# Designing a minibinder against hemerythrin

Target, hemerythrin from Geomonas: MGNSAGKDRAAPEPVLGDGLDVLRSDHSRIRQLFELIEKTEPAELAERKELFFTLQEELLAHLEAEERFFYTALEQNDEARTRILEGYEEHQLARLVIGAFTSLAGDDARWTAKLSVLKKLITRHMDEEEQELFALGKKVFSQEELQGLSRKVQEAKLSAQTKASSAKEAG
Parent sequence, a 68-residue minibinder: SRRRRRRRRRRAEAVERMMRILYDLIMDQMEMMREKGEGGWSEDDKLVLQLLLELYAQMRRLYRRLRR

Every structure and every outcome described here is computed, and nothing has been measured at the bench.

1. What happens when Glu54→Pro is made in the binder's second helix? In the parent sequence, Glu54 has no steady contact with the target.
Result: The mutant scores far below the parent sequence, which stays in place. The model no longer settles on a trustworthy pose, so no contacts can be read for Pro54. Since the old side chain does little at the interface, the likely cause is the helix itself, which proline tends to break.

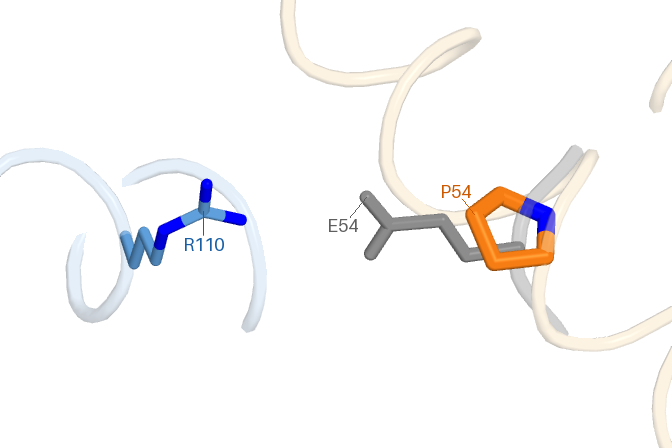
Close-up of Glu54→Pro with target residue Arg110; the old side chain is gray, the new one orange and the target's residues blue. These views use one predicted model apiece and draw its polar contacts as dashes; the text goes by what most predictions agree on, which may be fewer bonds.

2. How does the second helix fare with Leu51→Arg? Leu51 rests against the target's Lys114 and Val117, one charged residue and one greasy one.
Result: The change is expected to hurt, and the parent sequence is kept. Arg51 still reaches both Lys114 and Val117, but it now holds a positive charge near the positive charge of Lys114. Repulsion between the two probably contributes to the loss.

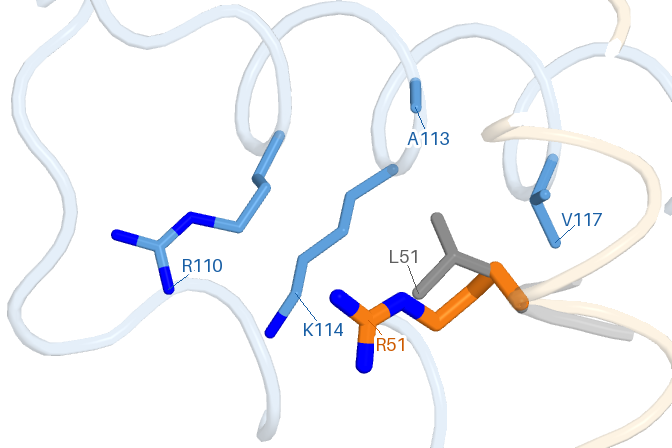
Close-up of Leu51→Arg with target residues Arg110, Ala113, Lys114 and Val117.

3. Can a larger aromatic ring serve at position 22, through Leu22→Tyr? Leu22 lies in the first helix, where it makes a hydrophobic contact with the target's Leu93.
Result: The mutant underperforms by a wide margin in silico, leaving the parent sequence unchanged. No reliable pose emerges, so the fate of the Leu93 contact is unknown. Tyrosine is bulkier than leucine, and the space here may not admit it.

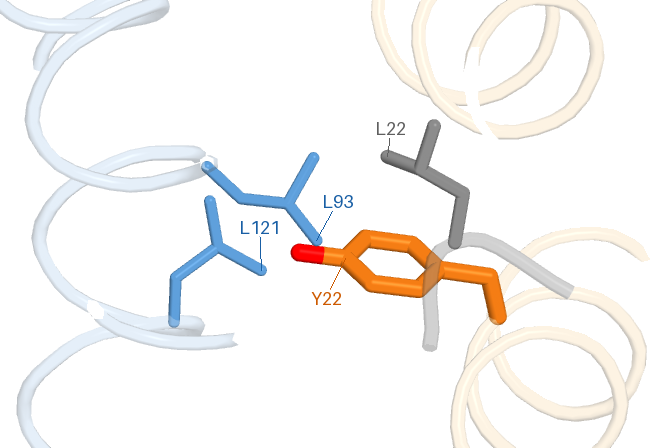
Close-up of Leu22→Tyr with target residues Leu93 and Leu121.

4. What does Met59→His do, late in the second helix? Met59 sits at the margin of the interface, with only a light touch on the target's Leu96.
Result: Prediction places this mutant far below the parent sequence, which carries on. His59 makes an equally light contact, now with Leu93. Swapping a greasy side chain for a more polar one may be unfavorable here, but such small contacts do not account for so large a drop.

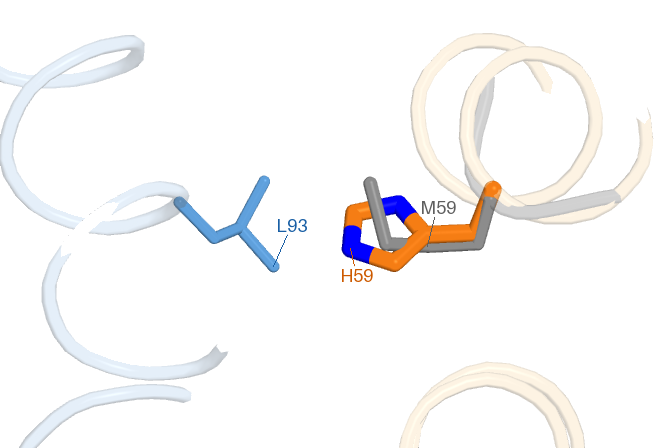
Close-up of Met59→His with target residue Leu93, the old binder laid onto the new pose.

5. Is a polar side chain acceptable at position 55, as in Leu55→Gln? Leu55, in the second helix, lightly touches three hydrophobic target residues: Leu96, Val97 and Val117.
Result: The change scores below the parent sequence and is not carried forward. Gln55 keeps no steady contact with the target, although the binder's Leu47 gains one with the target's Ala113. A polar amide is probably a poor match for such greasy surroundings.

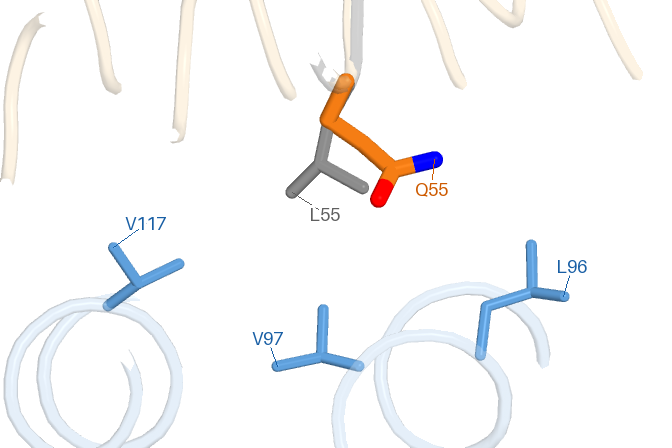
Close-up of Leu55→Gln with target residues Leu96, Val97 and Val117.

6. What if position 22 receives a negative charge, through Leu22→Glu? The parent's Leu22 is the same first-helix residue that meets the target's Leu93.
Result: This mutant is expected to hurt binding badly, so leucine remains. The modelled complex loses its dependable pose, and no contact can be assigned to Glu22. Putting a charge where leucine met leucine is the probable problem.

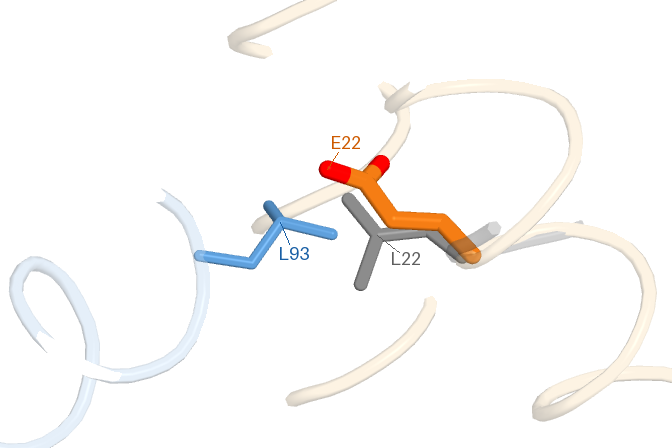
Close-up of Leu22→Glu with target residue Leu93.

7. How much does one extra carbon matter at position 48, in Val48→Ile? Val48 is a second-helix residue that nestles against the target's Ala113 and Lys120.
Result: The mutant underperforms the parent sequence in silico, and valine stays. Ile48 keeps Ala113, picks up Ser116 and loses Lys120. The new side chain is just as hydrophobic but larger, which suggests that room is limited at this point.

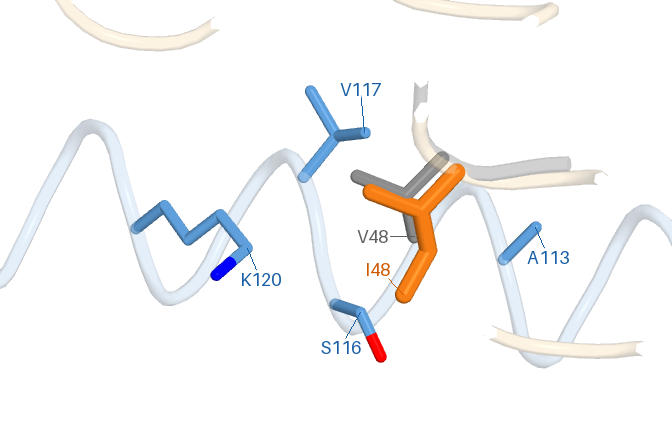
Close-up of Val48→Ile with target residues Ala113, Ser116, Val117 and Lys120.

8. And what if the same position takes a full aromatic ring, with Val48→Tyr? The starting contacts are again those of Val48 with the target's Ala113 and Lys120.
Result: Computed performance falls far below that of the parent sequence, which is retained. There is no dependable placement of the binder from which to read Tyr48's contacts. Tyrosine is much larger than valine, so crowding is a reasonable inference.

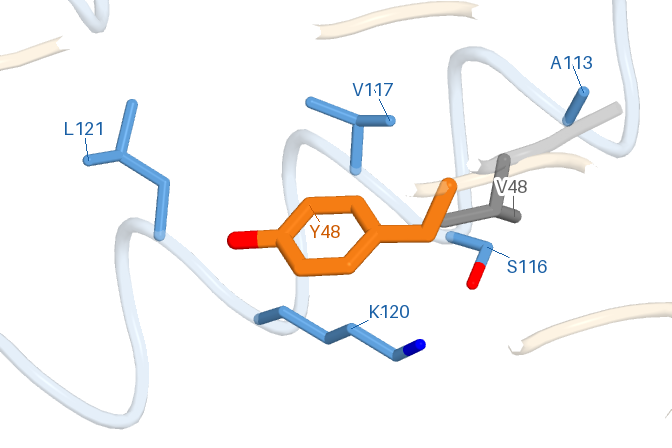
Close-up of Val48→Tyr with target residues Ala113, Ser116, Val117, Lys120 and Leu121.

9. Does a large aromatic suit the start of the second helix, in Asp44→Trp? Asp44 only grazes the target's Thr112 and Ala113.
Result: The change scores far below the parent sequence and goes no further. The model cannot place the complex with confidence, so nothing is known of Trp44's contacts. Replacing a small acid with a big, mostly hydrophobic ring may be too disruptive beside these small target residues.

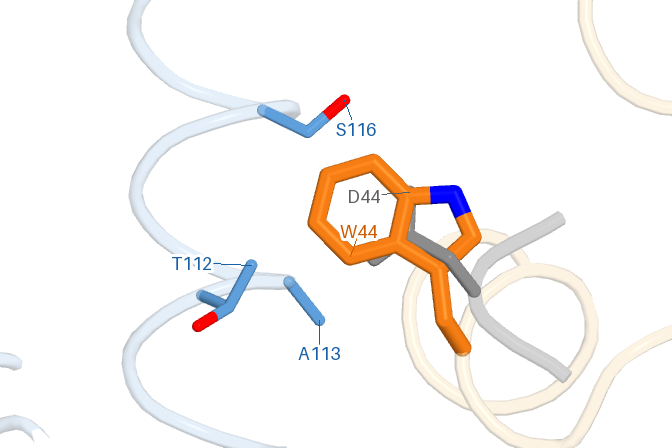
Close-up of Asp44→Trp with target residues Thr112, Ala113 and Ser116.

10. How does position 55 respond to a charge, through Leu55→Glu? Leu55 still has its light contacts with the target's Leu96, Val97 and Val117.
Result: A large loss is predicted, and the parent sequence keeps its leucine. The pose is too uncertain to show where Glu55 goes. A negative charge gains nothing from three hydrophobic neighbors, which probably explains much of the damage.

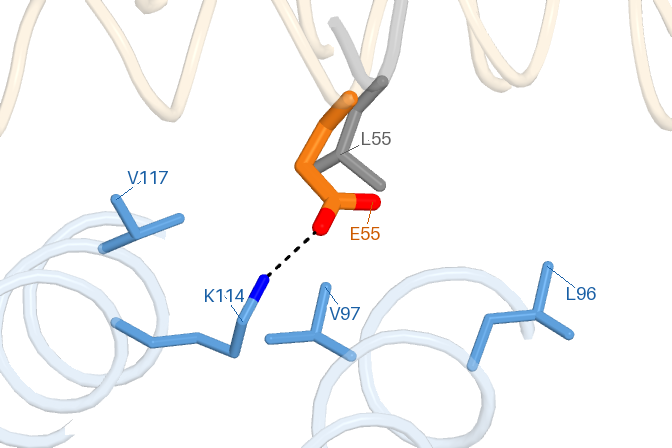
Close-up of Leu55→Glu with target residues Leu96, Val97, Lys114 and Val117.

11. Can Gln29→Trp replace a polar contact in the first helix? Gln29 forms a hydrogen bond to the target's Lys120.
Result: The mutant is expected to hurt severely, and the parent sequence stands. With no trustworthy pose, it is unclear what Trp29 touches. Tryptophan is far bulkier than glutamine and poorly suited to replacing its polar role, so either trait could be to blame.

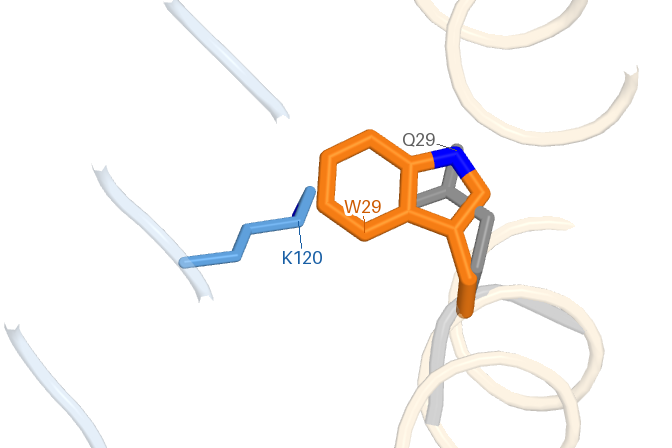
Close-up of Gln29→Trp with target residue Lys120, the mutant laid onto the earlier design's pose.

12. Would a long, flexible side chain work at position 48, in Val48→Met? Val48 continues to rest on the target's Ala113 and Lys120.
Result: In silico, the mutant does far worse than the parent sequence and is dropped. Its binding pose is unreliable, hiding any contacts of Met48. Methionine remains hydrophobic but is longer than valine, so size again looks like the likelier obstacle.

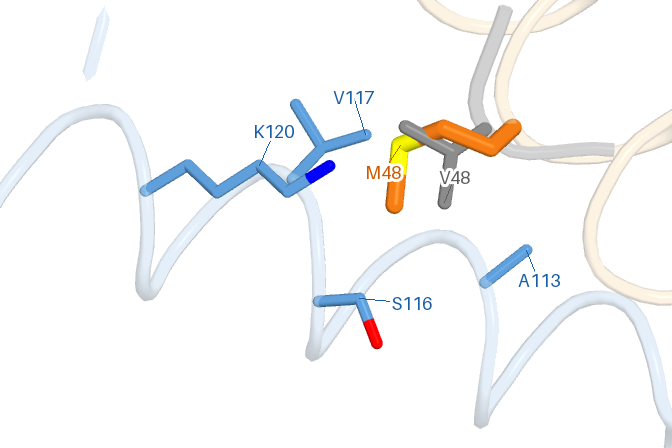
Close-up of Val48→Met with target residues Ala113, Ser116, Val117 and Lys120.

13. What follows from Met18→Glu in the first helix? Met18 lies against the target's Gln92.
Result: The mutant outperforms the parent sequence by a wide margin in silico and becomes the new parent. Glu18 now contacts the target's Glu89 and Leu93, even though Glu89 has the same charge. Elsewhere, the binder's Arg17 reaches the target's Leu85, Asp44 forms a hydrogen bond to Ser116, and Leu47 meets Ala113. These added contacts may help; the new side chain's own contacts do not clearly explain the gain.

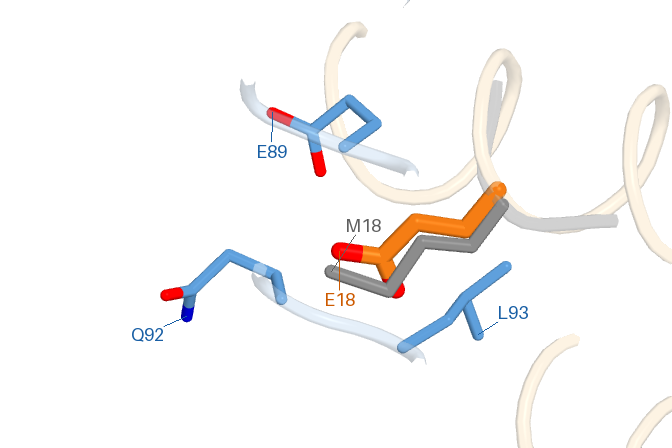
Close-up of Met18→Glu with target residues Glu89, Gln92 and Leu93.

14. With Glu18 in place, what does Leu51→Ile do in the second helix? Leu51 now touches the target's Ala113, Lys114 and Val117.
Result: This change is expected to help, scoring above the parent sequence, and it too is carried forward. Ile51 touches the same three residues, while the binder's Glu54 gains a salt bridge with the target's Arg110. That pairing of opposite charges may account for part of the improvement.

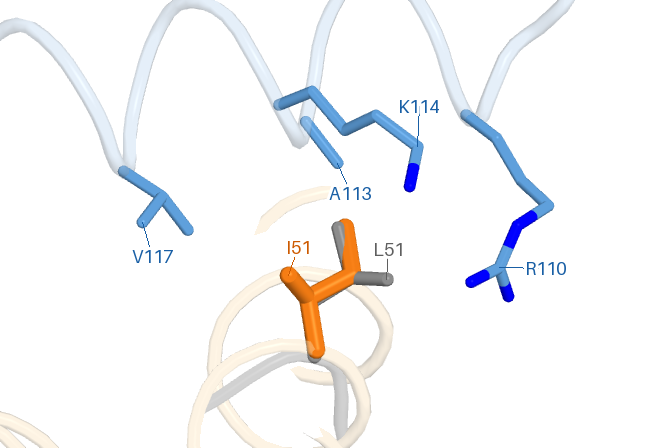
Close-up of Leu51→Ile with target residues Arg110, Ala113, Lys114 and Val117.

15. Now that the parent holds both Glu18 and Ile51, is there a use for another acid, in Gln50→Glu? Gln50, in the second helix, only brushes the target's Arg110.
Result: The mutant scores level with the parent sequence, which is not replaced. Glu50 forms a salt bridge with Arg110, but the binder's Leu55 gives up its contact with the target's Leu96. The gain and the loss may roughly cancel.

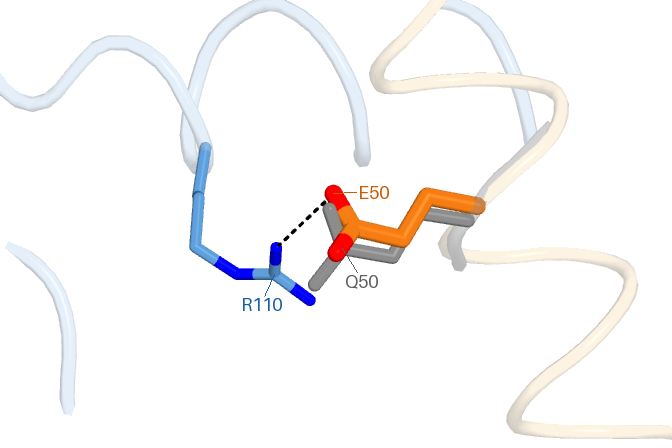
Close-up of Gln50→Glu with target residue Arg110.

16. What does an aromatic ring do at the start of the second helix, in Glu43→Phe? Glu43 has just a slight contact with the target's Ala109.
Result: The change underperforms the parent sequence in silico, and Glu43 stays. Phe43 presses more firmly on Ala109, yet the prediction is still worse. The contacts do not explain this; a firmer touch is evidently not enough by itself.

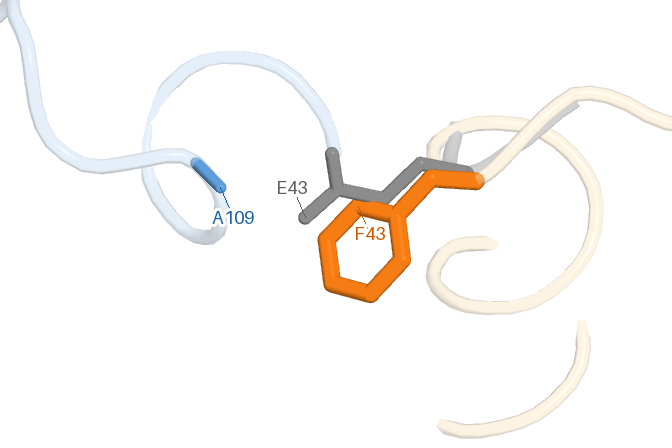
Close-up of Glu43→Phe with target residue Ala109.

17. Does position 48 accept leucine, through Val48→Leu? In the current parent, Val48 touches the target's Ala113, Val117 and Lys120.
Result: Prediction puts the mutant far below the parent sequence, so valine is kept. No dependable pose is available to reveal Leu48's contacts. Leucine is hydrophobic but bigger than valine, in line with a tight fit at this position.

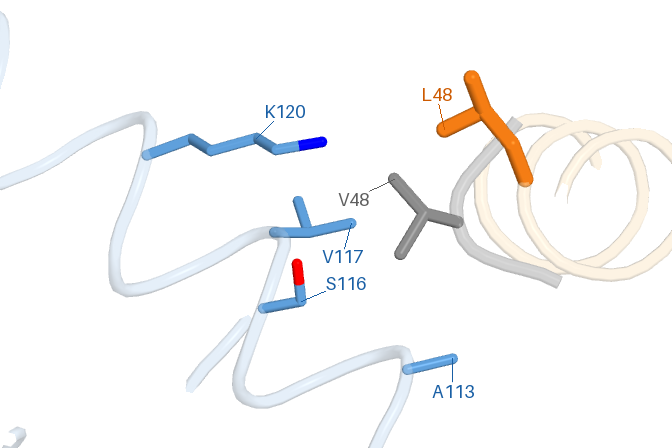
Close-up of Val48→Leu with target residues Ala113, Ser116, Val117 and Lys120.

18. Can Leu22→Phe supply an aromatic ring without tyrosine's hydroxyl group? Leu22 still meets the target's Leu93 from the first helix.
Result: The mutant is expected to hurt by a large margin, and the parent sequence is unchanged. The modelled pose is again unreliable. Because phenylalanine is hydrophobic, the ring's size is a more likely culprit than polarity.

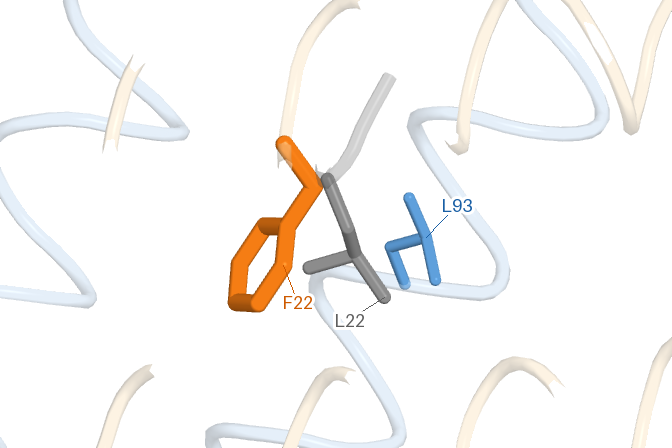
Close-up of Leu22→Phe with target residue Leu93.

19. How does Leu25→Met fare in the first helix? Leu25 sits against the target's Leu121.
Result: The mutant performs about as well as the parent sequence in the predictions, and is not adopted. Met25 keeps Leu121 and adds contact with Lys120. Both side chains are hydrophobic and similar in size, which probably explains the tolerance.

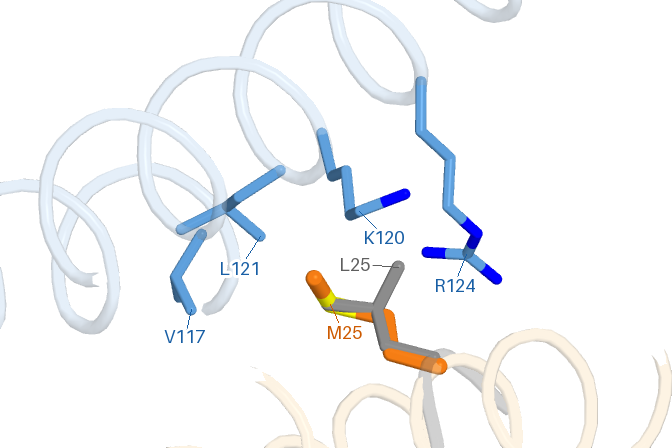
Close-up of Leu25→Met with target residues Val117, Lys120, Leu121 and Arg124.

The best design overall is therefore the starting binder with Met18→Glu + Leu51→Ile, predicted to be far better than the start: SRRRRRRRRRRAEAVEREMRILYDLIMDQMEMMREKGEGGWSEDDKLVLQILLELYAQMRRLYRRLRR

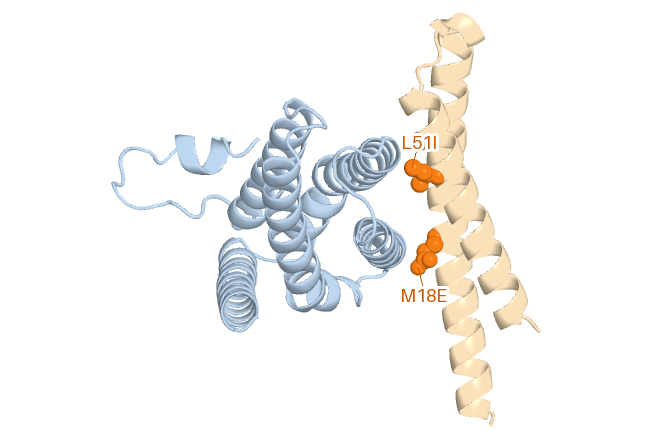
The whole final complex, with the target pale blue, the binder pale orange and the side chains that differ from the start shown as orange spheres.

What does this target want from a binder? The predictions favor two helices that present fitted hydrophobic side chains, with polar and charged groups around them. On the first helix, position 22 favors leucine against the target's Leu93; both larger aromatics and a negative charge do badly there. Position 25 accepts leucine or methionine beside Leu121. On the second helix, position 48 favors valine, and all four larger replacements lose ground. Position 51 favors isoleucine over leucine, while arginine, tested before Glu18 was present, does worse near Lys114. Position 55 favors leucine over glutamine or glutamate.

Charge is best judged place by place. The binder's Asp24 and Glu54 form modelled salt bridges with the target's Arg124 and Arg110, but a further acid at position 50 brings no clear gain. Glutamate at position 18 is strongly favored despite the nearby Glu89, for reasons the contacts leave open. Gln29, bonded to Lys120, is better kept than exchanged for tryptophan.

The changes to avoid are proline at position 54, bulky aromatics at positions 43 and 44, and histidine at position 59, where the cause is least clear. Most of these positions saw only one replacement, so the advice covers the side chains tried, not every alternative.